Redesigning a Minibinder Against a STAS Domain-Containing Protein

The target is a STAS domain-containing protein from Gammaproteobacteria, shown here as a sequence that may be only one domain of it.

Target sequence: MSSLAEIRHEGAFRFTLQGDMSFASARSLLQQSQVLFPVGGDFSLDLSAVQHSDSAGVALLLEWLAAAQAGGGRLEITGLPASMRAIAGVCNLQELLPLDEEE

Starting binder sequence: NPGLSAAARAAERRKLKQNIKAVDRFERILDVYAEELKENGEDNEEEIEDVEFVKELLEGFKEHPKRKIEALDAMDQ

Modelled complex:
């Protein structure tokens, strides 16, 4: 059954997200992450397949980054959408997000 | 970090406070959006709930830098 957004476990500590990271999908994505993401430990999330994102997507990333750090691990984000970079920039959140990689 | 100088702790505290202010600004933007949805009546109830959910995430996020500021303040006592 298709959904607005899906987190997939790609093996080891690697995850991908496809679909929308938006207000409509944020609750579902958080619930999926609570089942899938490891507690304590390093893992990666590839966002290159995200089709649409808005302010809710940025809030989700902040939550996931903070939760990983609180658990003693690190979350590596790859493929950060340009729209999320733009939103972070407008809101002065760029120091909170891992903006090392270019789109 | 006990290796940080007093100047480094002050700079970190300032950065953490700036991060909290940025999130506060983000929440105010969401408040404006939620108010606009409320003006359009009951057809937007699910959207309003989604915005409130996201605001709750941001409130939870701010607890992290707040705890770090408290730890830095304790080191200065």
């Amino acid at each position: 059954m298709s959904s607005l957004a899906e987190i997939r476990h790609e093996g080891a500590f690697r995850f991908t997200l496809q679909g929308d990271m938006s207000f409509a999908s944020a609750r579902s994505l958080l619930q999926q992450s609570q089942v899938l993401f490891p507690v304590g430990g390093d893992f990666s999330l590839d966002l290159s397949a995200v089709q649409h994102s808005d302010s809710a997507g940025v809030a989700l990333l902040l939550e996931w980054l903070a939760a990983a750090q609180a658990g003693g691990g690190r979350l590596e984000i790859t493929g950060l959408p340009a729209s999320m970079r733009a939103i972070a920039g407008v809101c002065n959140l760029q120091e909170l997000l891992p903006l090392d990689e270019e789109e | 970090n006990p290796g940080l100088s007093a100047a480094a702790r002050a700079a970190e505290r300032r950065k953490l406070k700036q991060n909290i202010k940025a999130v506060d600004r983000f929440e105010r933007i969401l408040d404006v959006y939620a108010e606009e949805l409320k003006e359009n009546g009951e057809d937007n109830e699910e959207e309003i709930e989604d915005v409130e959910f996201v605001k709750e995430l941001l409130e939870g996020f701010k607890e992290h830098p707040k705890r770090k500021i408290e730890a830095l303040d304790a080191m200065d006592q």

The structures and outcomes described here were all computed, not measured: each verdict on binding is a prediction drawn from scoring a modelled interface.

The first round took the starting design as the baseline and made four mutations in the binder: V23H, R25M and Y33L in helix 1, and F61G in helix 2. The variant was far inferior by the score, so the baseline stayed as it was. In the baseline, F61 lay against the target's L62, A66 and L96; glycine, with no side chain, kept only a faint contact with E63. H23 now met L62, M25 met C91, and L33 still touched F23 as Y33 had. F26 also gained L62 and I87. The lost aromatic ring at 61 is a likely cause, though four changes came together and none was tested alone.

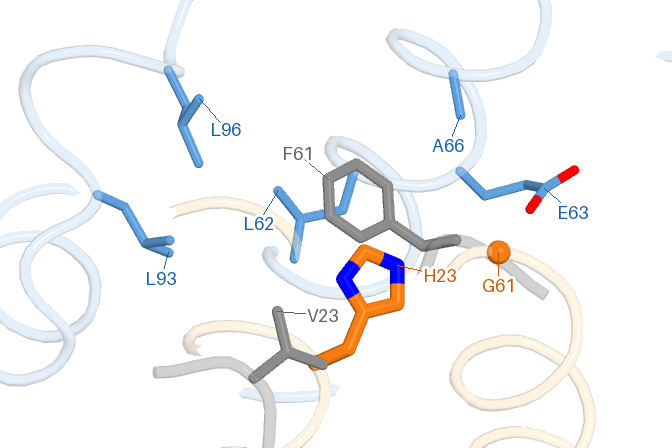
F61G and V23H in the binder, with the old side chains in gray, the new ones in orange and the target's L62, E63, A66, L93 and L96 in blue. In every panel, a dashed line is a polar contact in that particular model; some don't hold up in repeat predictions, and the text doesn't count them.

The second round combined A22I and R25H in helix 1 with F53Y in helix 2. This variant ranked lower than the baseline and was not kept. F53 had rested against the target's A26, R27 and L30, but Y53 held on to R27 alone. At position 22, the contact moved from N92 to L93, while residue 25 traded a marginal touch on N92 for an equally marginal one on C91. Tyrosine is more polar than phenylalanine, which may suit the greasy A26 and L30 less well, but the round cannot separate that from the other two mutations.

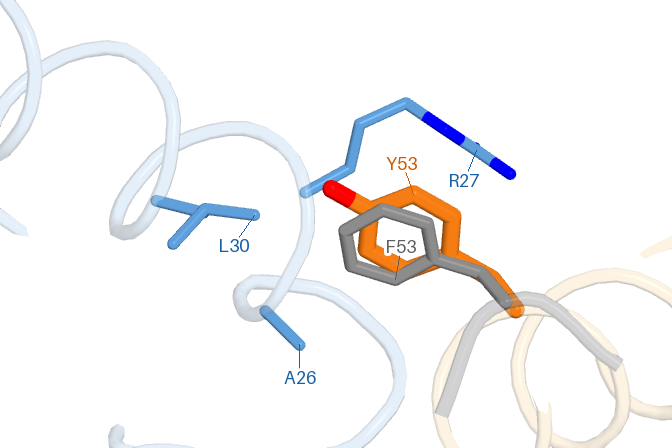
F53Y in the binder, beside the target's A26, R27 and L30.

Next came A22S and I29M, both in helix 1. The pair was superior by the score and became the new baseline. A22 had only rested against the target's N92; S22 kept that contact and added a hydrogen bond from its side chain to the backbone of N92. I29 had made slight contact with C91, and M29 made a fuller one. A small polar side chain that reaches a backbone group, and a longer nonpolar one beside C91, both plausibly helped, but the two were never scored apart.

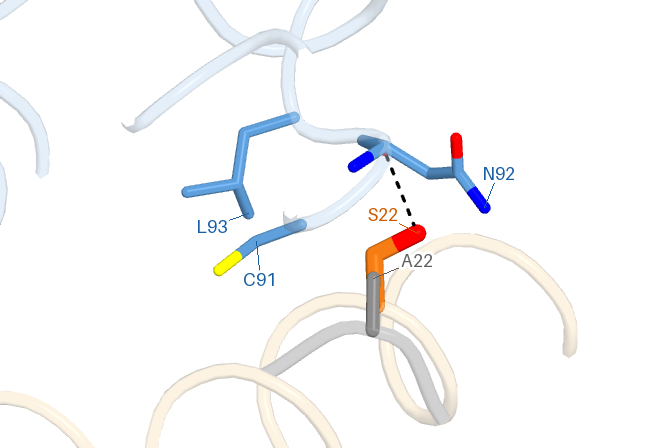
A22S in the binder, with the target's C91, N92 and L93.

The fourth round tried P2H in the loop before helix 1, A10K in helix 1 and E49S in helix 2. By the score it was about level with the baseline, which was retained. Neither residue 2 nor residue 10 had a lasting contact with the target before or after, so little was expected to change there. E49 had bonded to the target's R27 through its own backbone; S49 kept that bond and added one from its side chain. The extra bond brought no predicted gain, perhaps because serine also gave up glutamate's negative charge near the positively charged R27.

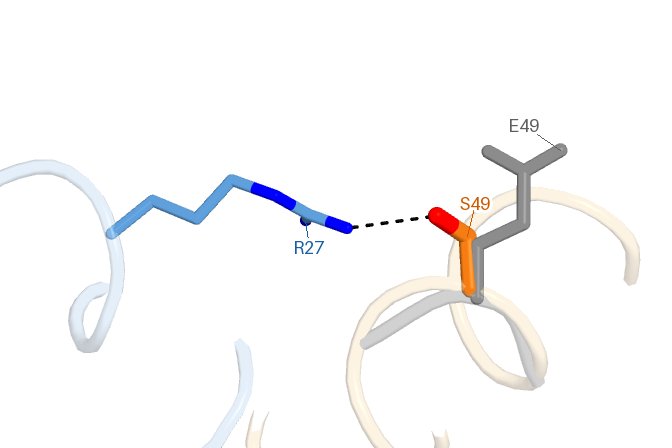
E49S in the binder, next to the target's R27.

Four mutations followed: A6P, N19D and D31K in helix 1, and L58A in helix 2. The variant was predicted to strengthen binding and became the new baseline. Residues 6 and 31 did not meet the target in either version, and D19 kept N19's contact with L96. The visible loss was at 58, where leucine's contact with A59 shrank to a light touch on L62. Elsewhere S22 gained L93, F26 gained I87, and L57 was again in contact with E63. The smaller alanine may have let neighboring side chains settle closer, but the contacts do not show which mutation was responsible.

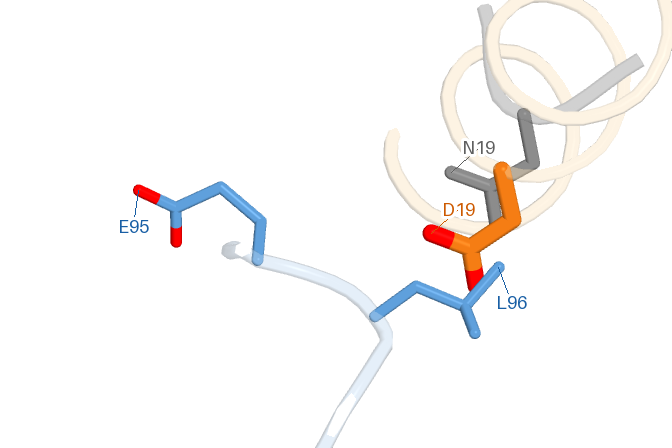
N19D in the binder, with the target's E95 and L96.

The sixth round put tyrosine at two helix 1 positions, F26Y and L30Y. It ranked far lower, and the baseline was unchanged. F26 had touched the target's S55, V58, A59, L62, I87, C91 and L93. Y26 lost L62 and I87, although its side chain gained hydrogen bonds to the backbone of S55 and A59. Y30 kept L30's contact with F23, and added contact and a backbone-directed hydrogen bond at S55. Meanwhile S22 lost L93 and F61 lost L65. More hydrogen bonds did not mean a better prediction here; placing polar hydroxyl groups in a largely nonpolar region probably cost more than the bonds returned.

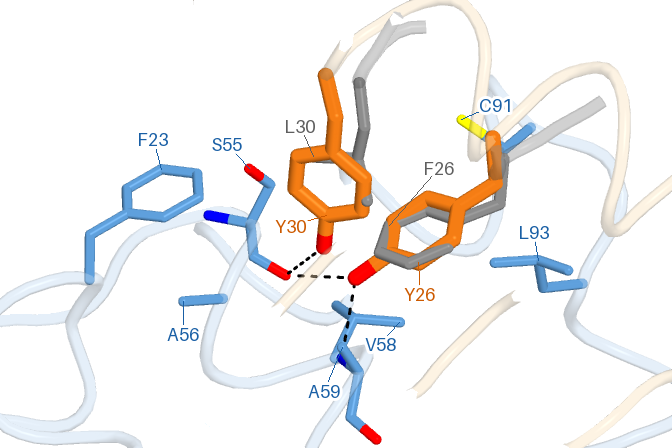
F26Y and L30Y in the binder, with the target's F23, S55, A56, V58, A59, C91 and L93.

The seventh round changed three helix 1 residues: V23T, R25M and F26W. Binding was predicted to weaken greatly, and the baseline carried on. The model could not place this variant reliably against the target, so its new contacts cannot be read. What was at stake is clearer: F26's broad set of nonpolar contacts, R25's contact with C91, and V23's light touches on L62, L93 and L96. Tryptophan is aromatic like phenylalanine but larger, and its bulk may not have fitted the space F26 filled. The mutations at 23 and 25 may have contributed.

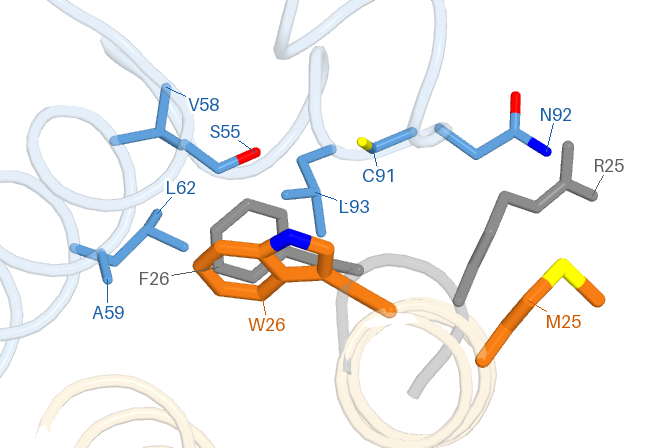
F26W and R25M in the binder, with the target's S55, V58, A59, L62, C91, N92 and L93.

K15P and R25L, both in helix 1, came next. The result was roughly even with the baseline, which stayed in place. K15 had made only glancing contact with the target's E95, and P15 made none that lasted. L25 kept the contact R25 had with C91. Since an uncharged side chain served about as well in this pairing, the nonpolar part of arginine may have been doing most of the work beside C91.

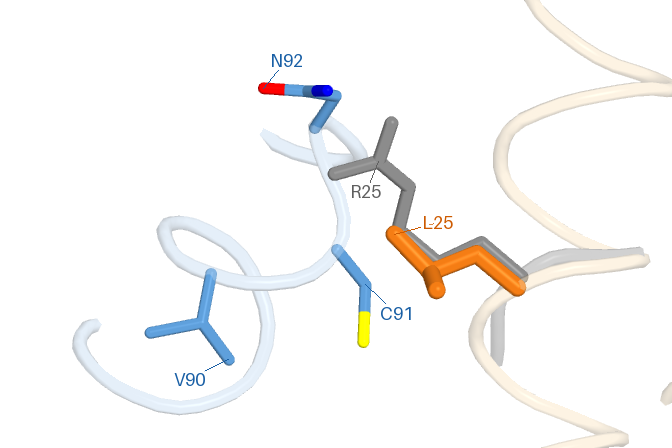
R25L in the binder, with the target's V90, C91 and N92.

The ninth round joined D19H and S22Y in helix 1 to D50F in helix 2. It was far inferior by the score and was set aside. Again the model gave no dependable placement, so only the old contacts can be discussed. D19 had lain against L96, S22 had bonded to the backbone of N92 and touched L93, and D50 had met F23. Tyrosine is much larger than serine, so crowding at 22 is one possible reason, but the other two mutations could be equally to blame.

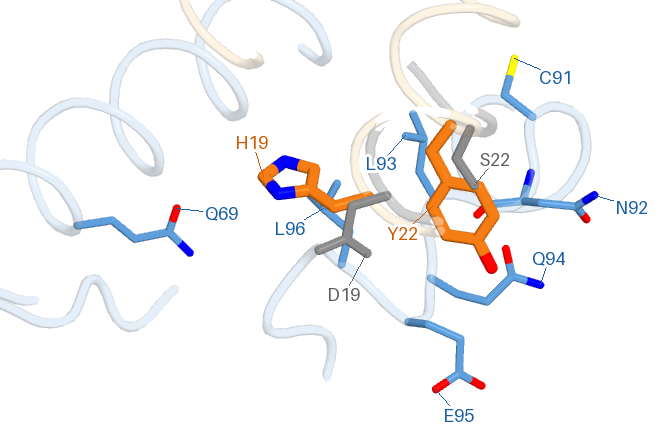
S22Y and D19H in the binder, laid onto the earlier design's pose, with the target's Q69, C91, N92, L93, Q94, E95 and L96.

In the tenth round, V23A and F26L in helix 1 were combined with F61L in helix 2. The variant ranked far below the baseline, which was kept. This time the contacts could be read. L26 retained A59 and L93 but lost S55, V58, L62, I87 and C91. L61 kept L62 and picked up E63, but lost L65, A66 and L96. A23 touched only L96, and lightly. Leucine is nonpolar too, so greasiness alone seems not to be enough: the larger, flat rings of phenylalanine appear to cover more of this surface. The round does not show which of the two rings mattered more.

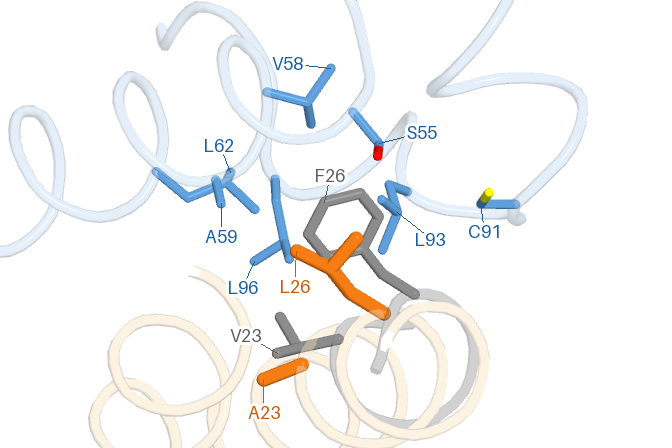
F26L and V23A in the binder, with the target's S55, V58, A59, L62, C91, L93 and L96.

Round eleven made L30N in helix 1, and D50E, F53M and L57K in helix 2. It was predicted to weaken binding severely, and the baseline stood. No trustworthy placement emerged. Before the change, L30 and D50 both met the target's F23, F53 covered A26, R27 and L30, and L57 sat against E63. A lysine facing the negatively charged E63 might look attractive, yet any such benefit did not rescue the set. Swapping nonpolar L30 for polar asparagine beside F23 is one plausible cost among several.

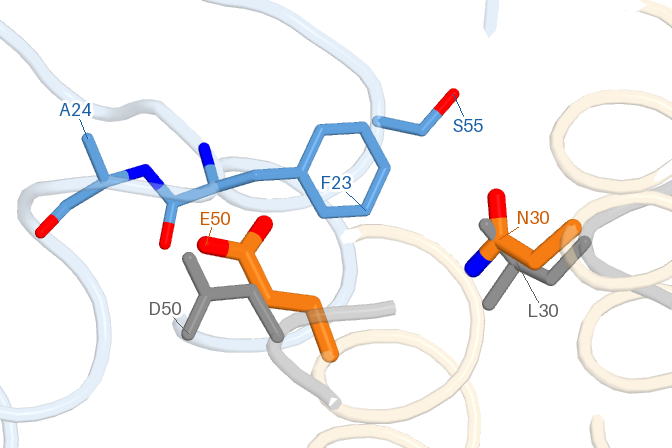
D50E and L30N in the binder, laid onto the earlier design's pose, with the target's F23, A24 and S55.

The twelfth round paired Y33I in helix 1 with F53G in helix 2. By the score it was far inferior, and the baseline remained. I33 still touched F23, just as Y33 had. G53, however, lost all of F53's lasting contacts with A26, R27 and L30. S22 gained a hydrogen bond to the backbone of C91, which did not make up the difference. The emptied space at 53 is the likelier cause, since the contact at 33 survived, but the two mutations were not separated.

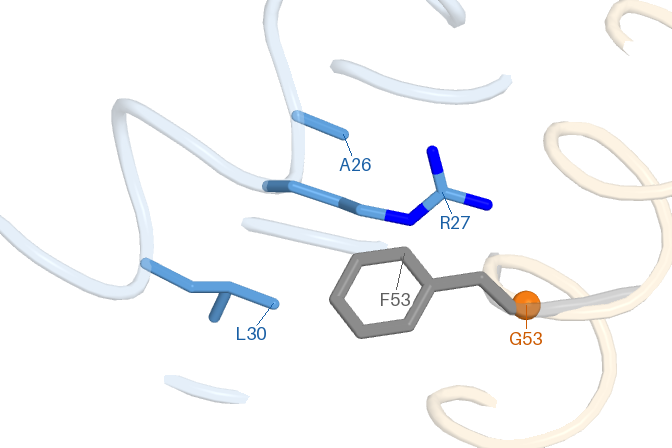
F53G in the binder, with the target's A26, R27 and L30.

Round thirteen brought F26W in helix 1 together with F53D and V54I in helix 2. The variant ranked far lower and was not carried forward. The modelled placement was too uncertain to give new contacts. F26 and F53 had kept their usual nonpolar neighbors, and V54 had touched F23 and A56. Putting a charged aspartate where F53 met A26 and L30 is a likely penalty, though tryptophan at 26 had also featured in an earlier poor result.

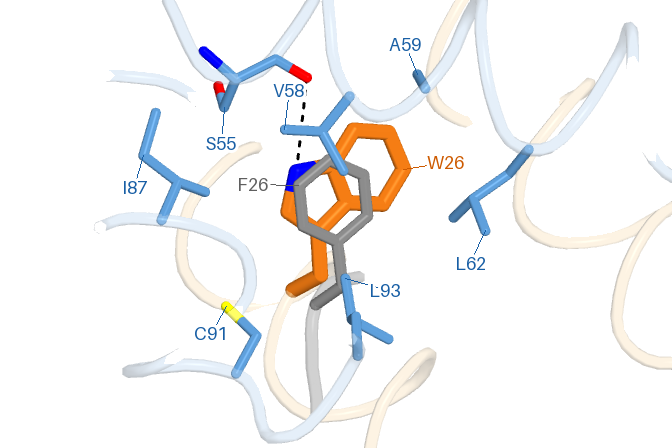
F26W in the binder, with the target's S55, V58, A59, L62, I87, C91 and L93.

Round fourteen tested F26M in helix 1 with V51L and V54K in helix 2. Binding was predicted to be much weaker, so the baseline held. Here too, no reliable placement was found. Methionine is nonpolar but lacks a ring, while V54K put a positive charge where valine had met F23 and A56. V51 had also lain against F23, and leucine there is a milder change. Either of the first two could explain the drop, and the contacts cannot decide between them.

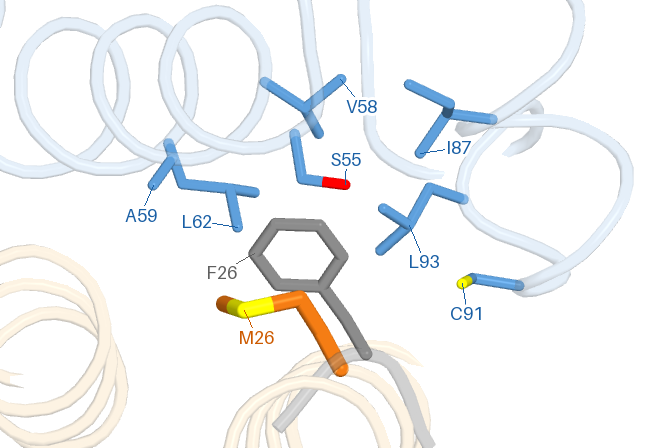
F26M in the binder, laid onto the earlier design's pose, with the target's S55, V58, A59, L62, I87, C91 and L93.

The fifteenth round made Q18R and R25K in helix 1, and V54A in helix 2. It was superior by the score and became the new baseline. Q18 had no lasting contact, whereas R18 formed a salt bridge with the target's E95. K25 kept the contact with C91 and added a hydrogen bond from its side chain to the backbone of V90. A54 still met F23 and A56 despite its smaller size. E49 showed its backbone hydrogen bond to R27, and L57 added L60. The pairing of opposite charges at R18 and E95 is an appealing explanation, but credit belongs to the three together.

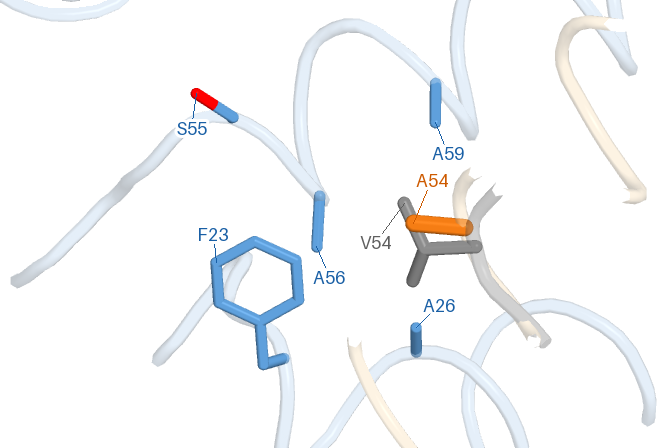
V54A in the binder, with the target's F23, A26, S55, A56 and A59.

The sixteenth round combined S22D and F26Y in helix 1 with V51D and L57F in helix 2. It ranked far lower, and the baseline was left alone. The variant could not be placed with confidence. S22 had bonded to the backbone of N92 and touched L93, V51 had met F23, and L57 had covered A59, L60 and E63. Aspartate at 51 would set a charge against nonpolar F23, a probable cost, while F26Y had already appeared in a much weaker variant.

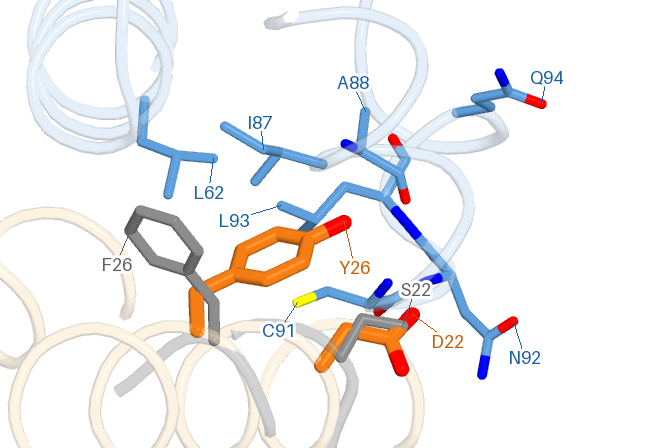
F26Y and S22D in the binder, laid onto the earlier design's pose, with the target's L62, I87, A88, C91, N92, L93 and Q94.

The best design overall was therefore the one from round fifteen, which ranked far above the starting design. It carries the mutations of rounds three, five and fifteen.

Final binder sequence: NPGLSPAARAAERRKLKRDIKSVDKFERMLKVYAEELKENGEDNEEEIEDVEFAKELAEGFKEHPKRKIEALDAMDQ

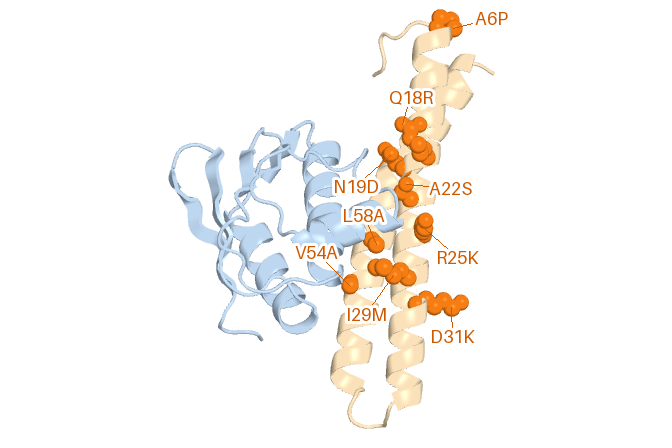
The whole final complex, with the target in pale blue, the binder in pale orange and the side chains that differ from the start as orange spheres.

The predictions favor a binder that covers this target's nonpolar surface with well-placed rings and uses polar groups only at the edges. F26 is the center, reaching S55, V58, A59, L62, I87, C91 and L93. Tyrosine, tryptophan, leucine and methionine there all appeared in much weaker variants, always alongside other mutations, so keeping phenylalanine is the safest reading. F61, over L62, L65, A66 and L96, and F53, over A26, R27 and L30, also seem best left as phenylalanine; every round that changed either one ranked lower.

Around the target's F23, the predictions favor nonpolar L30 and V51, a small residue at 54 and the acid D50, which can also pair with R27. Position 33 is less clear: leucine and isoleucine kept its contact with F23, but only in variants that failed for possibly other reasons.

Position 22 favors a small serine that can bond to the backbone of N92; isoleucine, tyrosine and aspartate all came in lower-ranked sets. Position 25 is more tolerant: leucine was about neutral, and lysine came with a gain. Arginine at 18 suits the negative charge of E95, and methionine at 29 suits C91. What to avoid is trimming the large rings, or placing polar or charged groups against the nonpolar center, even when they promise new hydrogen bonds.